Designing a helical minibinder against an ArsR family regulator

The starting design was a 63-residue minibinder, two helices joined by a loop, set against an ArsR family transcriptional regulator from Pseudomonadota.

Target: MMRIQETFRALADPTRREILMHLSRREMTIGEVTDKFEITRAAVKKHLNILEEGQLISVHVQGRERINRLEAQGLSAVSDWIGYFDQFWDQRLDALKNAVEDAENAKRKSIKGKV

Starting binder: ESFEDFMTPSEKRLIRRMKDMIEAIKKSGMSPSTKRREISELKLALDIRLSVLKIRFELEKKQ

Predicted complex (target, then binder):
């Protein structure tokens, strides 16, 4: 069962997004992931747990090692969900454009008032 | 196959709109607090969207 809310929670953090980028290139142990960052191994473990809860990674055993692997299905679900909301972004950007234009008109009126 | 080719025209258009709006807000007469808030929200949304796209692109490149 895909739990999209946990997936978005997992994606909200920039460090977790960077971890996923590394895992998109190859699977890694927690030690290998930790080597990419200036944070503790314990902090990396917490990030990986959140990513696993979000179904964005899975852990599999290879010998005595636990290997983290990116799960493409979780990522695809988020991508589909983001795509559904694209129309809200167009509306939001239109509103921001109007706010920028209003701020420029107010600035022009302030300049004319000083002359 | 490049990342640019991987994206749909609709995705490229929206990303371009977001980037252009960030620059427009920076140059605008909006208050500093409004600029910080709006730019931060746009950057977060843009970063998440690009991260998902780039990760998907890397996965497809491997196969």
């Amino acid at each position: 069962m895909m739990r999209i809310q946990e997936t978005f929670r997992a994606l909200a953090d920039p460090t977790r997004r960077e971890i996923l980028m590394h895992l998109s290139r190859r699977e890694m142990t927690i030690g290998e992931v930790t080597d990419k960052f200036e944070i503790t191994r314990a902090a990396v473990k917490k990030h990986l747990n959140i990513l696993e809860e979000g179904q964005l990674i899975s852990v599999h055993v290879q010998g005595r090692e636990r290997i983290n692997r990116l799960e493409a299905q979780g990522l695809s679900a988020v991508s589909d969900w983001i795509g559904y909301f694209d129309q809200f972004w167009d509306q939001r950007l239109d509103a921001l454009k109007n706010a920028v234009e209003d701020a420029e008109n107010a600035k022009r009126k302030s300049i004319k008032g000083k002359v | 196959e490049s990342f640019e080719d991987f994206m749909t025209p609709s995705e490229k258009r929206l990303i371009r709109r977001m980037k252009d709006m960030i620059e427009a807000i920076k140059k605008s007469g909006m208050s500093p607090s409004t600029k910080r808030r709006e730019i931060s929200e746009l950057k977060l949304a843009l970063d998440i969207r690009l991260s998902v796209l780039k990760i998907r692109f890397e996965l497809e490149k491997k196969q």

The binder's first helix lay along the target's helical stretch from Asp86 to Val100, mixing salt bridges with hydrophobic packing. Its second helix ran from the target's Leu96 and Trp89, past Ile82 and Leu75, to another helix bearing Arg17, Met21 and Arg25. All structures and binding outcomes here came from a model, and none was measured. Each trial made substitutions in the template, meaning the best binder so far, and was compared with it.

1. Ser51Asp with Lys62Gln was predicted to improve binding. The binder's Ser51 had hydrogen-bonded to the target's Arg17, and aspartate turned this into a salt bridge, a plausible source of the gain. The new Gln62 lost a hydrogen bond to the backbone of target Ser24 but still lay against target Arg25, without lysine's like charge. Binder Glu58 also gained a salt bridge to that arginine. This design became the template.

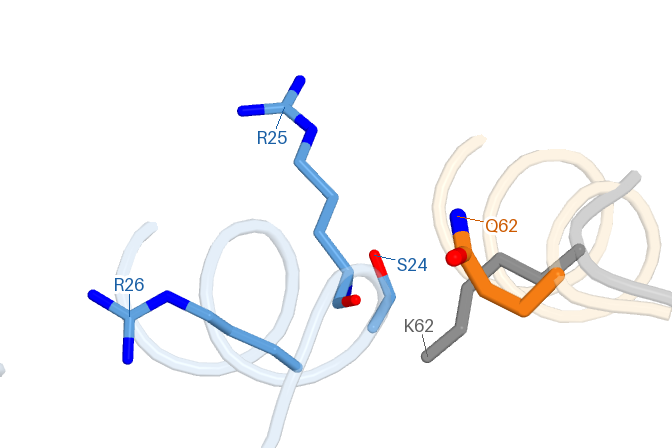
Lys62Gln near target Ser24, Arg25 and Arg26, with the old side chain in gray, the new one in orange and target residues in blue. Each close-up shows one of several predicted models, with close polar atoms joined by dashes; some don't hold up in repeat predictions, and the text doesn't count them.

2. Ile48Phe and Arg56Met were predicted to be deleterious. The binder's Ile48 had rested on target Arg17, while phenylalanine also reached target Phe8, Leu11, Val78 and Ile82. Methionine kept the packing of binder Arg56 on target Leu75 and Ser79 but lost the hydrogen bond to the serine. The wider hydrophobic contact was not enough to carry the pair, and the template stayed.

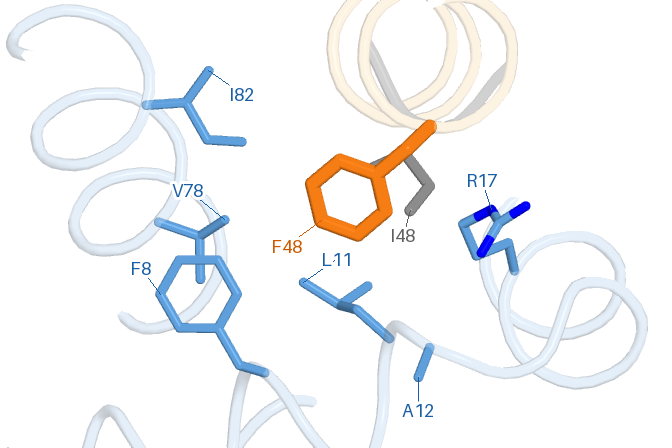
Ile48Phe among target Phe8, Leu11, Arg17, Val78 and Ile82.

3. The combination of Leu14Glu, Ala24Val, Leu42Asn and Glu58Ser was predicted to impair binding. The binder's Leu14 had packed against target Asp86 and Trp89, and glutamate put a like charge beside that aspartate. Asparagine gave up most of binder Leu42's packing, and serine traded binder Glu58's salt bridge for a hydrogen bond to target Ser24. These costs apparently outweighed the new valine's contact with target Leu96 and Lys97.

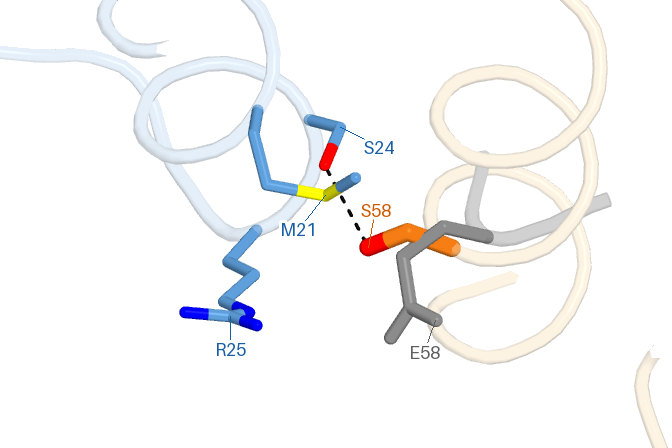
Glu58Ser beside target Met21, Ser24 and Arg25.

4. Arg13His, Arg49His, Leu59Ser and Gln62Asp were together predicted to be strongly deleterious. The binder's two arginines had formed salt bridges with target Asp90 and Asp86, and histidine, shorter and mostly neutral, kept neither. Serine lost the packing of binder Leu59 on target Leu70 and Ala72. The new aspartate found no stable partner, although the glutamine it replaced had touched target Arg25.

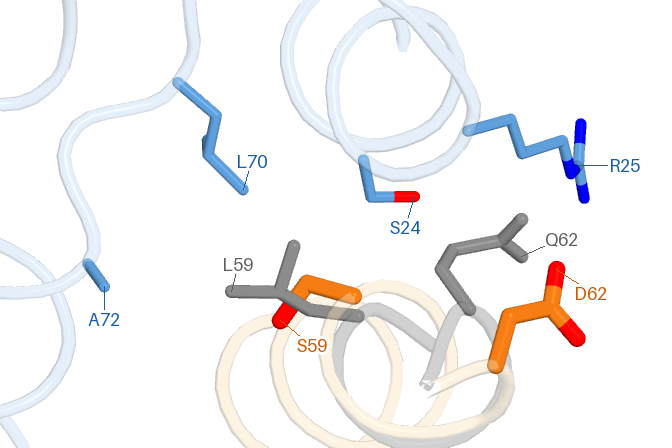
Leu59Ser and Gln62Asp with target Ser24, Arg25, Leu70 and Ala72.

5. With Arg13Glu, Glu41Tyr, Asp47Asn and Lys54Arg, the predicted effect was deleterious. The binder's Arg13 had paired with target Asp90 and its Glu41 with target Arg92, and neither replacement held a lasting contact. Binder position 47 remained at the fringe, while the new Arg54 settled on target Met21. The broken charge pairs seemed the likeliest cause.

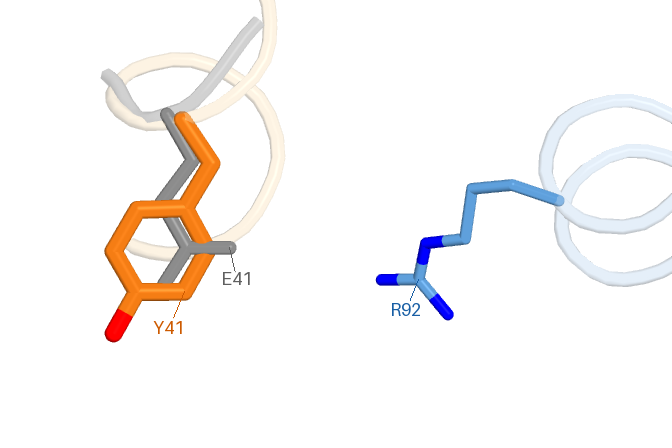
Glu41Tyr next to target Arg92.

6. Met21Gln plus Asp51Glu was predicted to impair binding severely. Glutamine touched the same target residues as the binder's methionine had (Leu93, Leu96 and Lys97), but brought a polar amide to a largely greasy surface. Glutamate at binder position 51 still lay against target Arg17 yet no longer formed the salt bridge. Keeping the charge while adding a methylene may have spoiled the geometry.

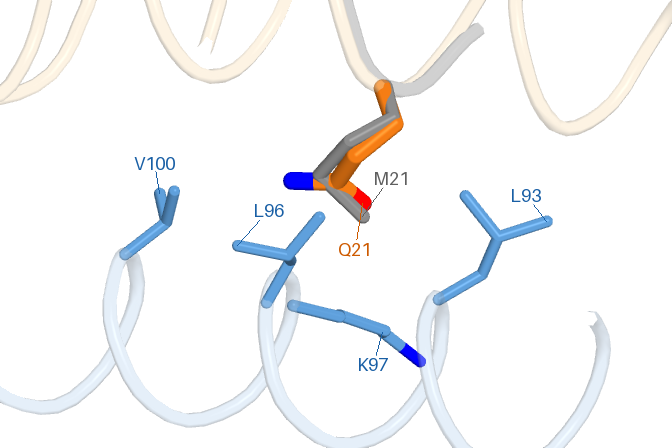
Met21Gln against target Leu93, Leu96, Lys97 and Val100.

7. Leu42Val, Ile48Tyr, Ile55Phe and Arg56Trp were predicted to be highly deleterious as a group. The binder's Ile55 had nestled among target Leu20, Met21 and Leu75, whereas phenylalanine only grazed the methionine. Tyrosine lost the contact with target Arg17, and valine kept little of the leucine's packing on target Trp89 and Leu96. Tryptophan reached target Val78 but dropped the hydrogen bond to target Ser79. Binder Asp51 lost its salt bridge too, suggesting that the aromatic rings had displaced the helix.

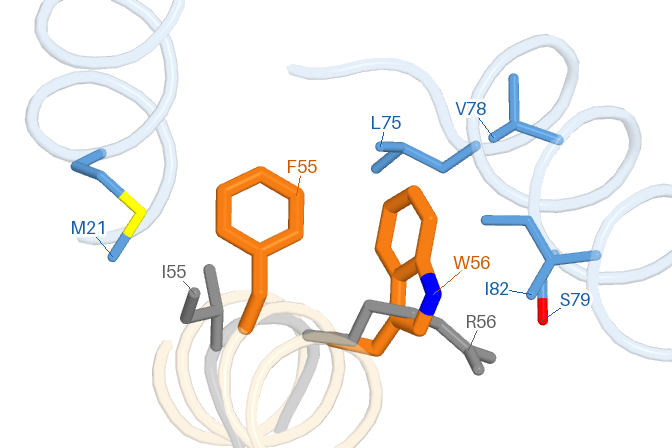
Arg56Trp and Ile55Phe near target Met21, Leu75, Val78, Ser79 and Ile82, with the old binder laid onto the new pose.

8. Glu38Leu, Leu44Lys, Ile48Val and Val52Ala were predicted to impair binding greatly. Leucine preserved binder Glu38's packing on target Leu96 but not its salt bridge to target Arg92. Lysine, at a previously marginal position, made no lasting contact. The smaller valine fell away from target Arg17, and alanine touched target Ile82 instead of Leu75. Binder Asp51 again lost its salt bridge, so the smaller side chains may have changed how the helix sat.

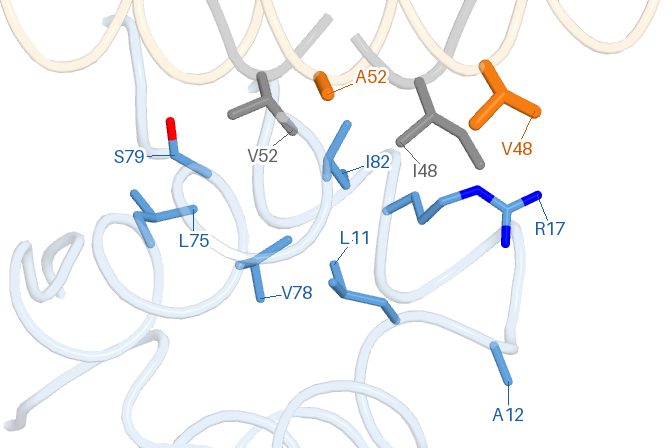
Val52Ala and Ile48Val with target Leu11, Arg17, Leu75 and Ile82.

9. For Arg17Ile with Arg56Lys, the prediction was strongly deleterious. The binder's Arg17 had formed salt bridges with target Asp90 and Asp94 while lying on target Leu93, and isoleucine retained only the packing. Lysine reproduced the contacts of binder Arg56, including the hydrogen bond to target Ser79. That pointed toward the lost salt bridges, though the lysine could not be cleared.

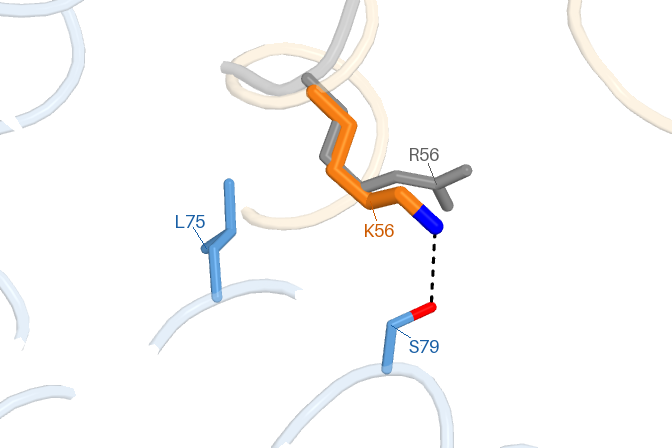
Arg56Lys beside target Leu75 and Ser79.

10. Arg13Trp, Ser28Asn, Ala45Leu and Gln62Ser were predicted to impair binding markedly. Tryptophan merely brushed target Asp90, where the binder's arginine had made a salt bridge. Asparagine added contact with target Glu104, but the backbone of neighboring binder Gly29 lost its hydrogen bond to that residue. Leucine met target Trp89 just as alanine had, and serine exchanged packing on target Arg25 for a hydrogen bond to the backbone of target Ser24.

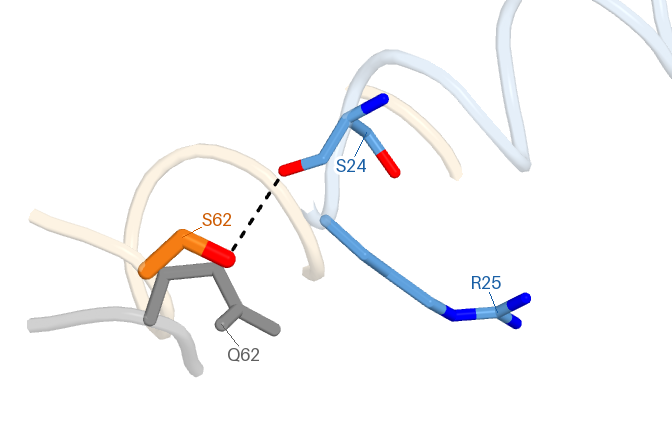
Gln62Ser near target Ser24 and Arg25.

11. Glu1Met, Leu14Ile, Leu42Val and Leu44Glu were predicted to be beneficial. Isoleucine kept the leucine's packing on target Asp86 and Trp89, and nearby binder Arg17 gained a hydrogen bond to the backbone of target Asp90. Valine loosened the contact with target Trp89 and Leu96, and neither the methionine nor the glutamate had a stable target partner. These contacts did not clearly explain the gain. Leu42Val had also appeared in trial 7, a reminder that a group's outcome need not apply to each member. This design became the new template.

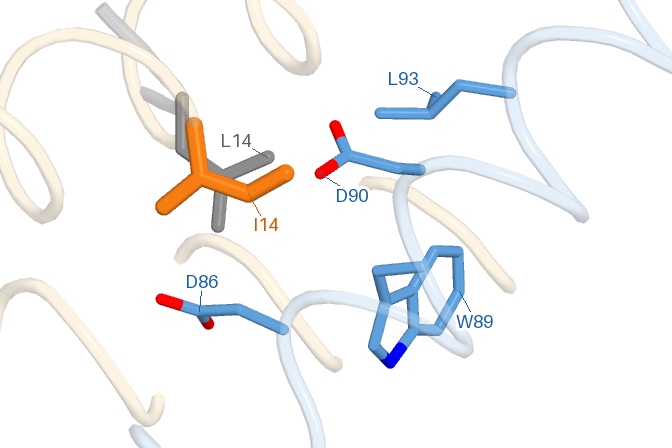
Leu14Ile with target Asp86, Trp89, Asp90 and Leu93.

12. Glu41Tyr, Asp47Ala, Arg49Lys and Gln62Thr were predicted to be very deleterious. Tyrosine lay against target Arg92 but could not replace binder Glu41's salt bridge, and contact with target Trp89 went as well. Lysine kept binder Arg49's bridge to target Asp86 while losing its packing on target Ile82. Alanine stayed peripheral, and threonine held on to target Arg25 and added a hydrogen bond to the backbone of target Ser24. As in trial 5, losing the acid opposite target Arg92 probably contributed.

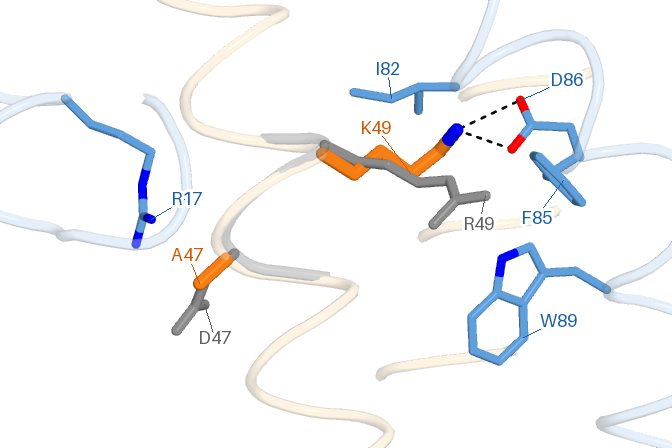
Arg49Lys and Asp47Ala with target Arg17, Ile82, Phe85, Asp86 and Trp89.

13. Together, Glu38Thr, Asp51Asn, Lys54Gln and Arg56Lys were predicted to impair binding substantially. Threonine lost binder Glu38's salt bridge to target Arg92, and asparagine reduced binder Asp51's bridge with target Arg17 to a hydrogen bond. Glutamine made firmer contact with target Met21, and lysine again matched the contacts of binder Arg56. Neutralizing acids that faced target arginines was the most evident cost.

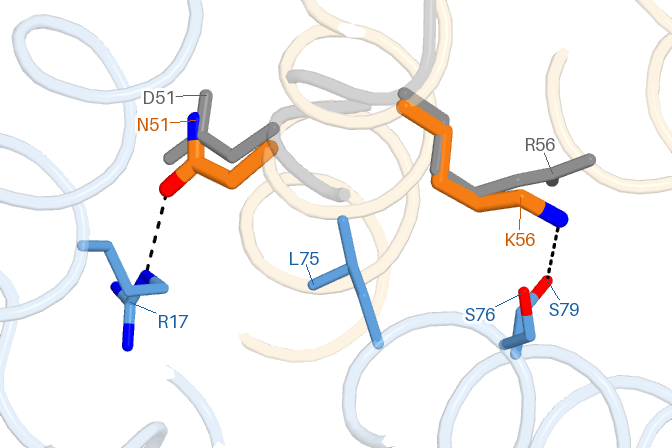
Arg56Lys and Asp51Asn near target Arg17, Leu75 and Ser79.

14. Asp51Lys with Glu58Asp was predicted to be sharply deleterious. Lysine placed a positive charge where the binder's aspartate had paired with target Arg17, and it held no contact. Binder Glu58 had lain across target Met21, Ser24 and Arg25, forming a salt bridge with the last. Aspartate kept none of this, perhaps because it was too short.

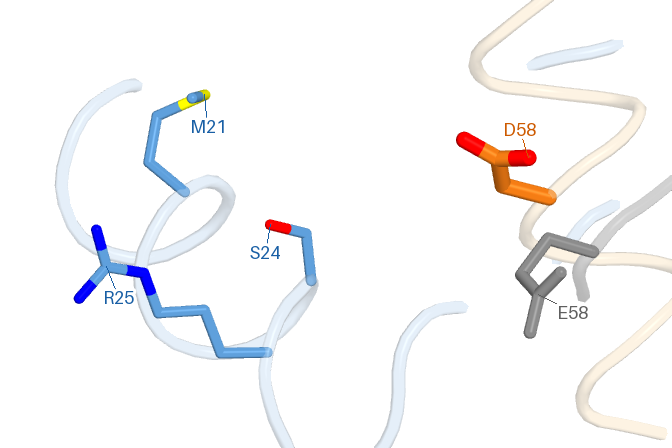
Glu58Asp with target Met21, Ser24 and Arg25.

15. The charge reversals Arg13Glu and Arg17Glu were predicted to impair binding heavily. The binder's arginines had held target Asp90 and Asp94 in salt bridges. The new Glu13 had no stable partner, and the new Glu17 sat close to the like charge of target Asp90. Binder Ile14 also slipped off target Trp89, consistent with repulsion from this acidic patch.

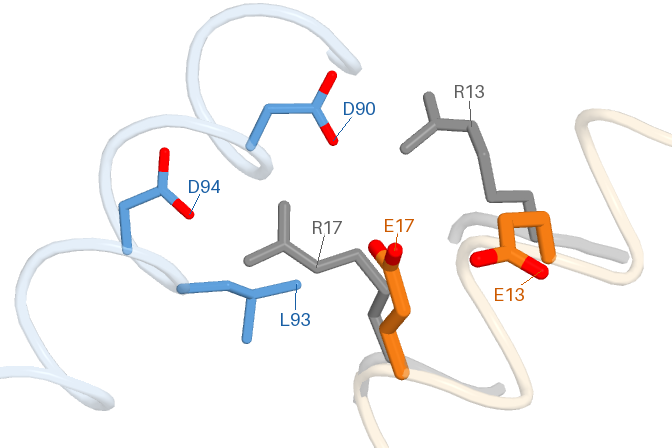
Arg17Glu and Arg13Glu facing target Asp90, Leu93 and Asp94.

16. Ile14Arg, Ile48His, Arg56His and Glu58Thr were predicted to be severely deleterious. In the template, binder Ile14 had packed on target Asp86 and Trp89, Ile48 had made only glancing contacts, Arg56 had hydrogen-bonded to target Ser79, and Glu58 had paired with target Arg25. The variant could not be placed reliably on the target, so its contacts offered no explanation.

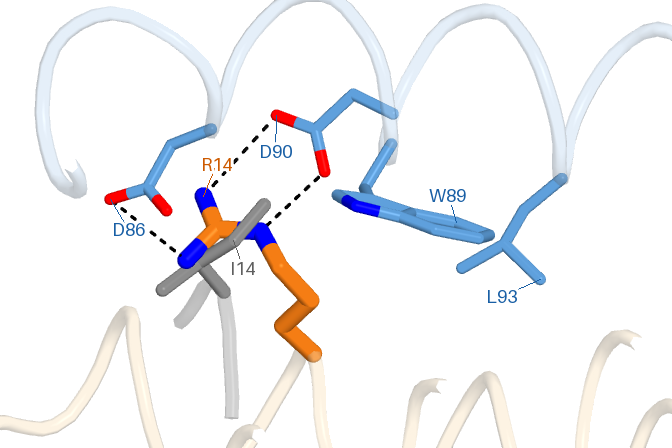
Ile14Arg, in an uncertain pose, near target Asp86, Trp89, Asp90 and Leu93.

The best design overall came from trial 11 and carried Glu1Met, Leu14Ile, Leu42Val, Leu44Glu, Ser51Asp and Lys62Gln. It was predicted to bind far better than the starting design, with a confidently modelled interface.

Final binder: MSFEDFMTPSEKRIIRRMKDMIEAIKKSGMSPSTKRREISEVKEALDIRLDVLKIRFELEKQQ

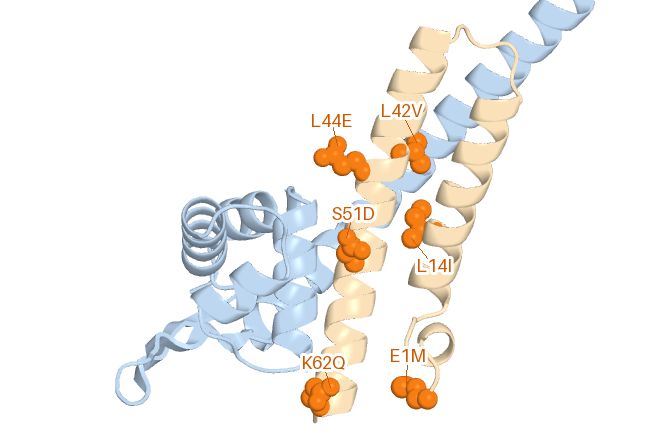
The whole final complex, with the target in pale blue, the binder in pale orange and side chains that differ from the start as orange spheres.

No substitution was tested alone, so the preferences at individual positions remained inferences. Above all, the predictions favored matching the target's charges. That meant binder arginines at 13, 17 and 49 facing target Asp90, Asp94 and Asp86, binder glutamates at 38 and 41 facing target Arg92, and binder Asp51 and Glu58 facing target Arg17 and Arg25. Length appeared to matter too, since neither glutamate at binder position 51 nor aspartate at 58 kept its salt bridge.

Between these charges, the predictions favored nonaromatic hydrophobic side chains: binder Ile14, Met18 and Met21 along target Trp89, Leu93 and Leu96, binder Ile55 against target Leu20, Met21 and Leu75, and binder Leu59 on target Leu70 and Ala72. Arginine at binder position 56 and glutamine at 62 were also retained. The changes to avoid, by these predictions, were neutralizing or reversing the paired charges, putting polar groups at the hydrophobic positions, and adding aromatic bulk at binder positions 48, 55 and 56.